Reading a minibinder's interface with SRP19

The target is the signal recognition particle 19 kDa protein (SRP19) from Methanomicrobiales, possibly one domain of it: MIIPVIRFTDQTVIMEDERILYPCYFNKELKRSEGRRVPVSAGITKPDTQNIYKAAKKAGLSARTEESKHPAHWTEKGGRIIVSWKGSKEILIKKIAEKLSEGN

The starting design is a 67-residue helical minibinder: SNWADYLVLRLAQLAESASEAEVERSYRRYVRILRNSGDPDAPDDIADLRNIYRHHRAEREAERANQ

Backbone model:
Amino acid sequence: MIIPVIRFTDQTVIMEDERILYPCYFNKELKRSEGRRVPVSAGITKPDTQNIYKAAKKAGLSARTEESKHPAHWTEKGGRIIVSWKGSKEILIKKIAEKLSEGN
Amino acid sequence: SNWADYLVLRLAQLAESASEAEVERSYRRYVRILRNSGDPDAPDDIADLRNIYRHHRAEREAERANQ
């Protein structure tokens, strides 16, 4: 299996049941080619890690934020959200987006 | 899968500290891994890799233009 031979040197640890989300996924002002992963109608303006964290909690999910000393995504300064999730990342992203749109 | 999350994070780290050649080789390798994975999320994960790589290239070009 190719993936197990890739060495990771970052101090960040992602557990088997965790997924990484970036605020740009939900930014309605970005093109999909720029990192948006939800439809424009499901996005918000200039999301930050707190917006995503609160949405995850509203969805009943266990989540934490991580500040990053490395750019985790080219369009966002620092920050990512780690969410406990066993299913498809696409489904997780949709679930978070629904809570973002419920009147932030 | 969360393997894709590790690849995306690793490429971002390399873009900060590794040579242009290493970043390019890693980008191509990670794209190939995701393409061969059979994961239905692979196209979106590959788009994340591509965005990191484009940003890296733009930063390198801007640095050369300032010399």
């Amino acid at each position: 299996m190719i993936i197990p031979v890739i060495r990771f040197t970052d101090q960040t640890v992602i557990m088997e049941d965790e997924r990484i989300l970036y605020p740009c996924y939900f930014n309605k002002e970005l093109k999909r080619s720029e990192g948006r992963r939800v439809p424009v109608s499901a996005g918000i303006t200039k999301p930050d890690t707190q917006n995503i964290y609160k949405a995850a909690k509203k969805a009943g999910l266990s989540a934490r934020t991580e500040e990053s000393k490395h750019p985790a995504h080219w369009t966002e300064k620092g920050g990512r959200i780690i969410v406990s999730w066993k299913g498809s990342k696409e489904i997780l992203i949709k679930k978070i987006a629904e809570k973002l749109s419920e009147g932030n | 899968s969360n393997w894709a999350d590790y690849l995306v994070l690793r490429l971002a780290q390399l873009a900060e500290s590794a040579s242009e050649a290493e970043v390019e080789r890693s980008y191509r390798r990670y794209v190939r891994i995701l393409r061969n994975s059979g994961d239905p999320d692979a196209p979106d994960d590959i788009a994340d890799l591509r965005n990191i790589y484009r940003h890296h290239r733009a930063e390198r070009e801007a640095e050369r233009a300032n010399q």

The site combines basic target residues (R19, R37, K89) with hydrophobic ones (F8, I14, W74), and the binder meets it mainly through its first and third helices. Every structure and effect described here is computed rather than measured. Each variant makes a substitution in the binder and is compared with the baseline, the best design so far.

Binder D5 forms salt bridges with target R19 and K89 and a hydrogen bond to the backbone of I20. Would D5E help or hurt the interaction?

Prediction: It hurts badly, and the model cannot place the binder reliably. Glutamate keeps the charge but adds a carbon, which probably carries the carboxylate past its partners.

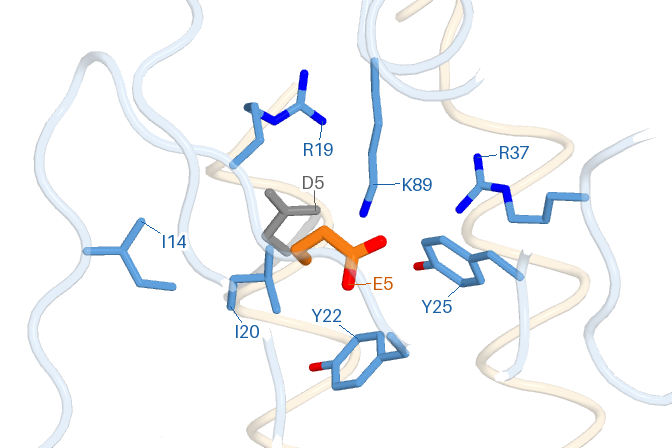
D5E overlaid on the baseline pose near target R19, I20 and K89, with the old side chain gray, the new one orange and target residues blue. These views use one predicted model apiece and draw its polar contacts as dashes; a bond that most other predictions lack is treated as absent in the text.

Binder D5 also rests against the hydrophobic target residue I20. Following D5L, how does the binder compare with the baseline?

Prediction: It binds far worse, with no dependable pose. Leucine is about aspartate's size but can make neither salt bridges nor side-chain hydrogen bonds, so bulk alone seems insufficient.

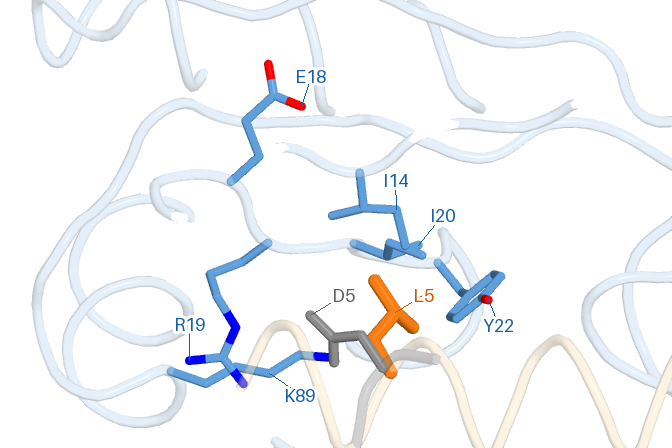
D5L overlaid on the baseline pose near target R19, I20 and K89.

In the third helix, binder H55 only grazes target W74. Does binding get worse or better with H55R?

Prediction: Most likely neither, so the baseline stays. Arginine hydrogen-bonds to the backbone of target P71 and lies along A72, H73 and W74. Binder D44 also ends up near the like-charged target E90, which may offset the gain.

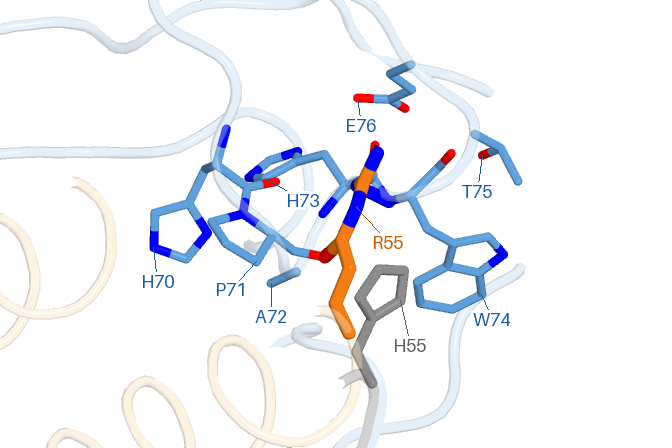
H55R beside target P71, A72, H73 and W74.

What happens if we go with D5A, trimming the aspartate that bridges target R19 and K89 to a methyl group?

Prediction: Binding gets much weaker, and the placement is uncertain. Taken together, the substitutions here suggest that the pocket needs both aspartate's charge and its short reach.

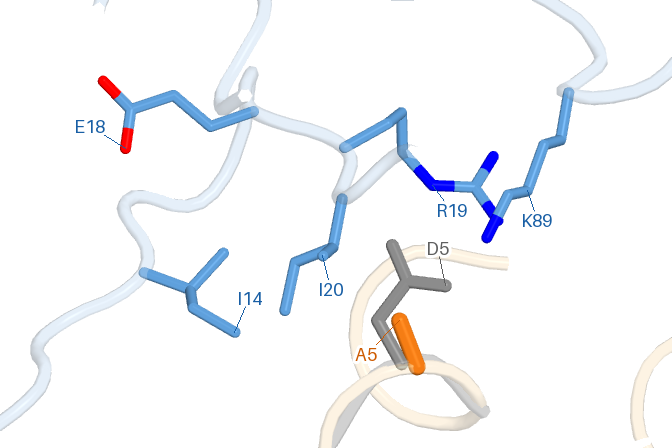
D5A overlaid on the baseline pose near target R19, I20 and K89.

Binder D45, in the third helix, forms a salt bridge with target R37. Would D45H tighten or loosen the grip?

Prediction: Loosen it greatly, leaving no trustworthy pose. Histidine is bulkier and mostly neutral, so it probably cannot replace an acid opposite arginine.

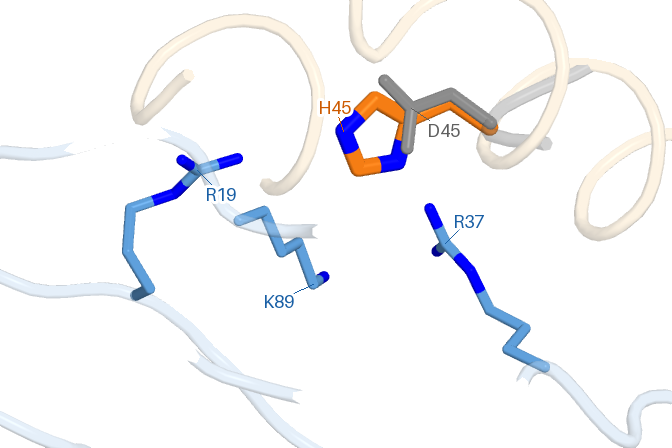
D45H overlaid on the baseline pose near target R19, R37 and K89.

Binder D41, early in the third helix, sits close to another negative charge, target E90. Would D41Q help or hurt?

Prediction: It hurts severely, and no convincing complex emerges. Removing a repulsion does not explain this. The short acid may instead suit the nearby target S88 and K89.

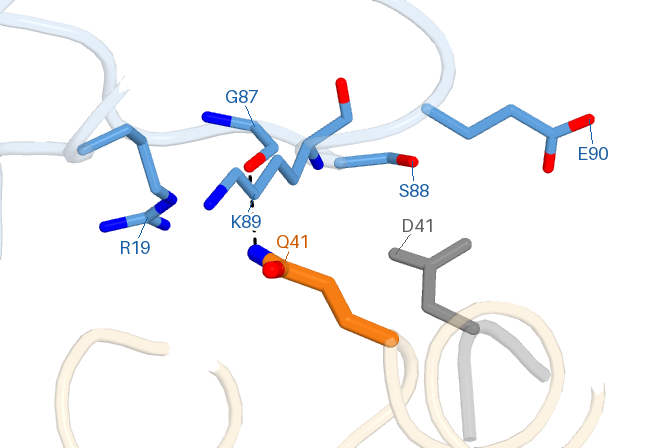
D41Q beside target S88, K89 and E90.

Binder D48 hydrogen-bonds to target Y25 and forms a salt bridge with R37. Following D48M, how does the binder compare?

Prediction: It binds far worse and has no reliable placement. Methionine's nonpolar chain likely leaves both partners unsatisfied.

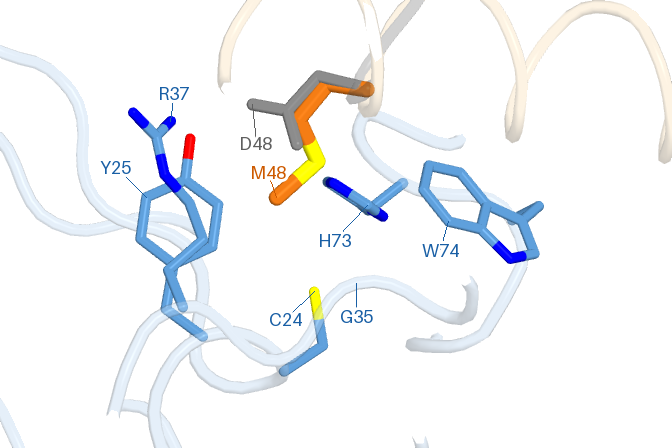
D48M overlaid on the baseline pose near target Y25, R37 and W74.

Binder I52, a helical turn further on, leans against target W74. Does binding get worse or better with I52H?

Prediction: Much worse, most likely, with the pose in doubt. A flat, polar ring may cover the tryptophan less well than a branched hydrocarbon does.

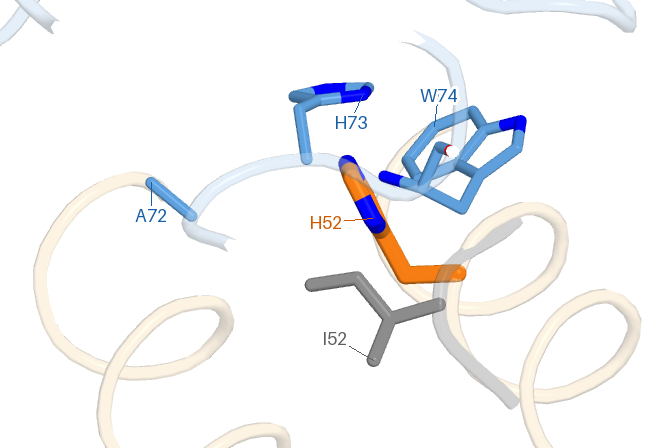
I52H overlaid on the baseline pose near target A72, H73 and W74.

Binder A47, in the third helix, has no consistent contact with the target. What happens if we go with A47R?

Prediction: Binding improves, and this variant becomes the baseline. The arginine lies against target R32, and binder N2 gains contact with target E16, although binder N51 loses its hydrogen bond to target S33. Arginines can stack despite their shared charge, so the added surface plausibly explains the gain.

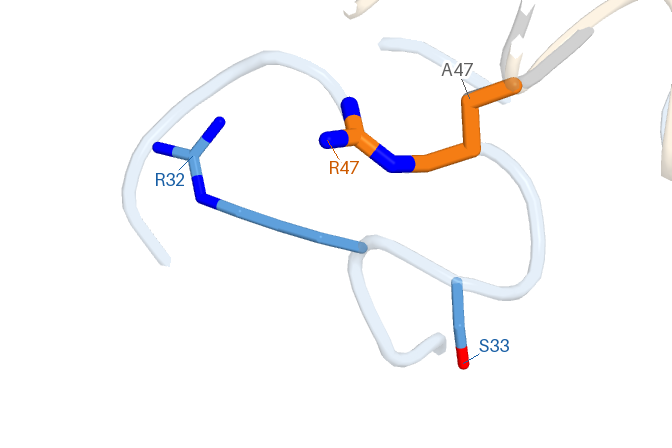
A47R beside target R32 and S33.

Binder L9, in the first helix, touches target T12. Would L9R tighten or loosen the grip?

Prediction: Loosen it a lot. The arginine reaches target T12, I14, I20 and R80, while binder Y6 loses its hydrogen bond to the I14 backbone. Placing a positive charge among hydrophobic residues and beside R80 probably costs more than the extra contact returns.

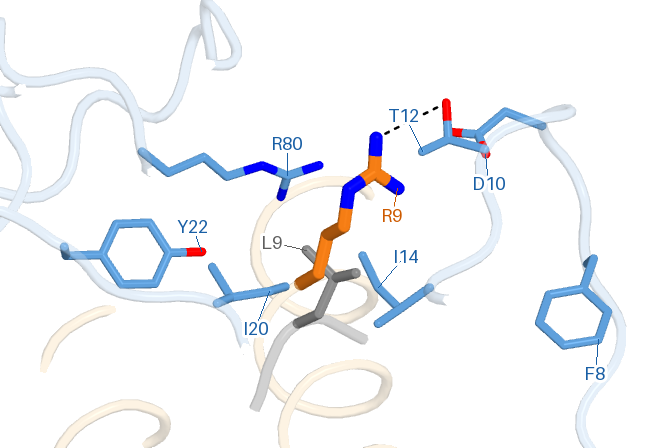
L9R among target T12, I14, I20 and R80.

Binder Q13, a turn along the same helix, brushes target T9 and D10. Would Q13K help or hurt?

Prediction: It hurts. The lysine makes no lasting contact, even with acidic D10. The binder shifts and its Y6 loses the hydrogen bond to target I14, so the cost may be indirect.

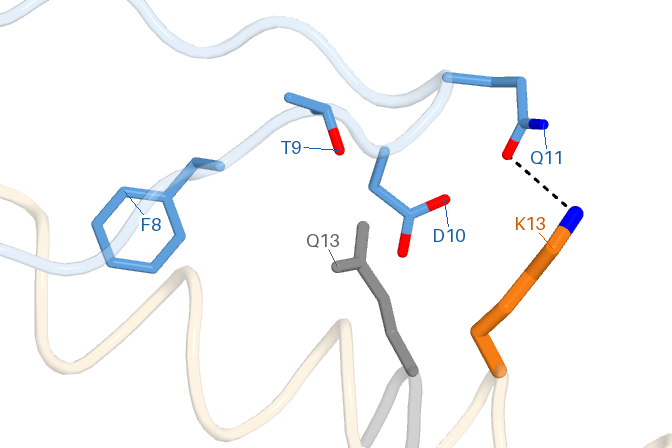
Q13K near target T9, D10 and Q11.

In the current baseline, binder H55 touches target H73 and hydrogen-bonds to its backbone. Following H55L, how does the binder compare?

Prediction: It binds far worse, without a credible pose. Histidine and the tolerated arginine can both donate a hydrogen bond to this loop, whereas leucine cannot, which may be the difference.

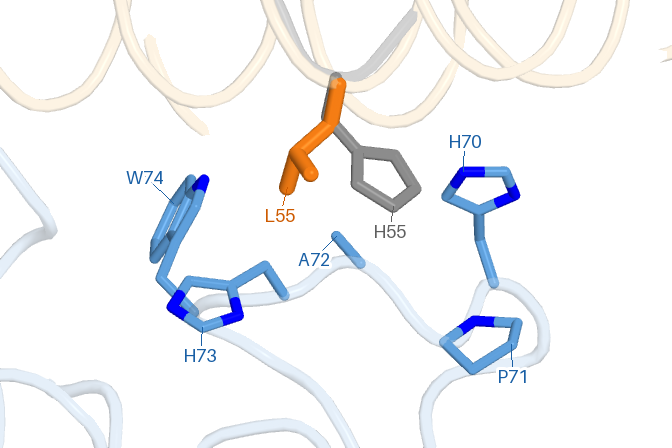
H55L overlaid on the baseline pose near target P71, H73 and W74.

Binder Y30 lies in the second helix and has no regular target contact. Does binding get worse or better with Y30L?

Prediction: Much worse, most likely. Leucine makes no regular contact either, and the only addition is binder D48 touching target W74. The contacts do not explain the loss, though tyrosine may support the binder's own fold.

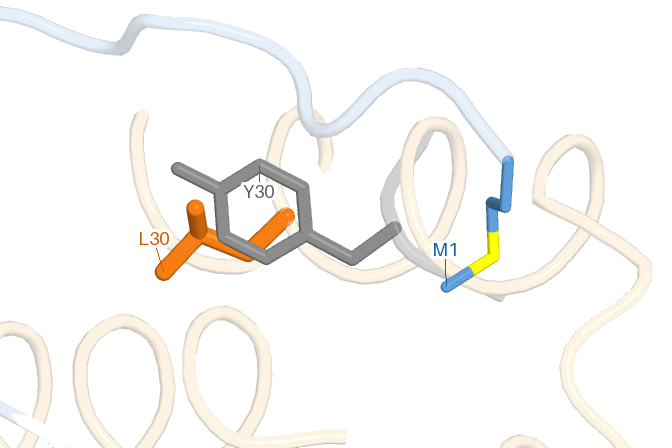
Y30L with target M1.

Binder E59, late in the third helix, also lacks a stable target contact. What happens if we go with E59R?

Prediction: Binding improves, and the new baseline carries A47R+E59R. The arginine still has no stable partner. Elsewhere, binder D5 settles against target R19, and binder N51 leaves target E34 to touch S33 and hydrogen-bond to the R32 backbone. The charge reversal may subtly reseat the helix, but the cause is unclear.

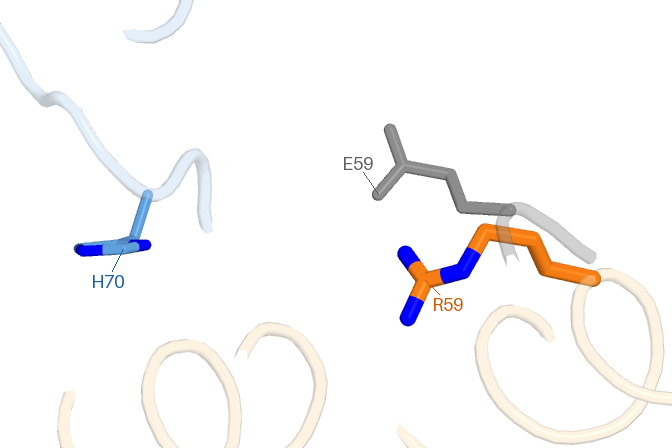
E59R with target H70.

Binder A12, within the first helix, makes glancing contact with target A72. Would A12P tighten or loosen the grip?

Prediction: Loosen it sharply, with no settled pose. Proline lacks the backbone NH that a helix needs and probably distorts this one.

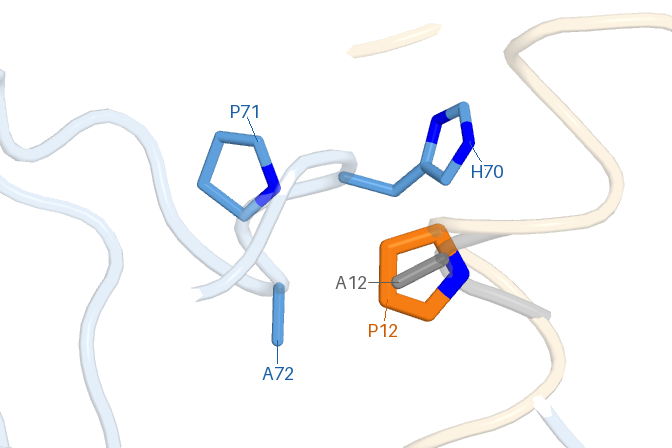
A12P overlaid on the baseline pose near target H70, P71 and A72.

Binder D41 now hydrogen-bonds to target S88 and the K89 backbone, and touches E90. Would D41S help or hurt?

Prediction: It hurts, and the baseline stands. Serine only skims target K89 and E90 and loses both hydrogen bonds. Since glutamine also fares poorly, aspartate's combination of length and charge seems to matter more than the repulsion from E90.

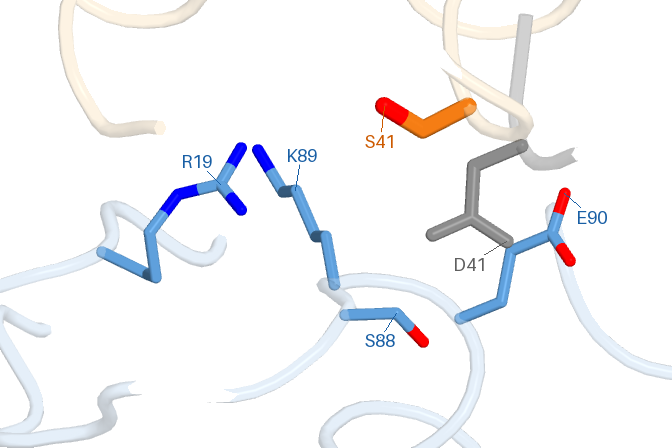
D41S beside target S88, K89 and E90.

Binder Y6, in the first helix, rests on target I14. Following Y6E, how does the binder compare?

Prediction: It binds far worse. Glutamate touches target F8 instead, and binder R47 and N51 lose their contacts with target R32. A charged side chain is probably a poor replacement for an aromatic ring on this hydrophobic patch.

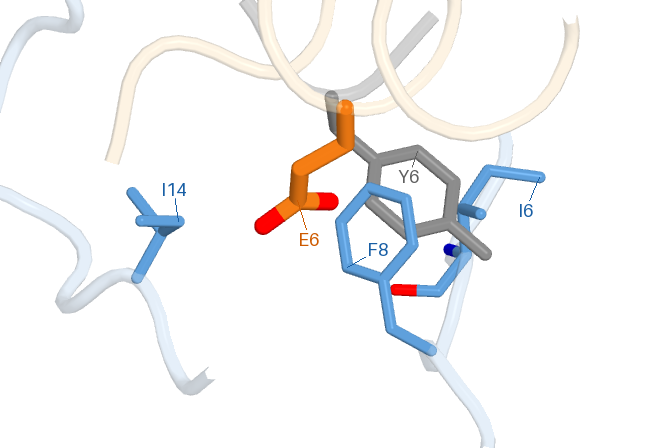
Y6E near target I6, F8 and I14.

The best design is A47R+E59R, with a confidently modelled interface and far better predicted binding than the start: SNWADYLVLRLAQLAESASEAEVERSYRRYVRILRNSGDPDAPDDIRDLRNIYRHHRARREAERANQ

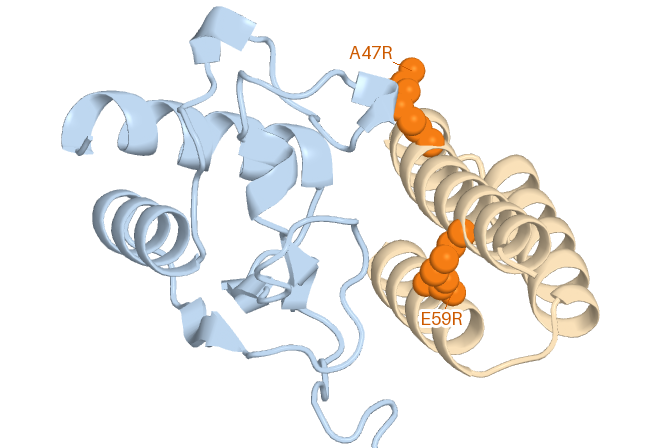
The final complex, with the target pale blue, the binder pale orange and the A47R+E59R side chains as orange spheres.

For this target, the predictions favor aspartates at four binder positions: D5 against target R19 and K89, D45 and D48 against target R37 and Y25, and D41 at target S88 and the K89 backbone. At position 5, even glutamate is too great a change.

They also favor hydrophobic side chains at binder Y6, by target I14, at L9, by target T12, and at I52, which starts out against target W74. Binder position 55 appears to need a hydrogen-bond donor such as histidine or arginine. Arginine is favored at 47, where it reaches target R32, and at 59, where its benefit seems indirect.

The changes to avoid, by these predictions, are removing those aspartates, putting charge at binder positions 6 or 9, and placing proline within the first helix. Binder Q13 and Y30 are also best kept, although they make little or no contact with the target.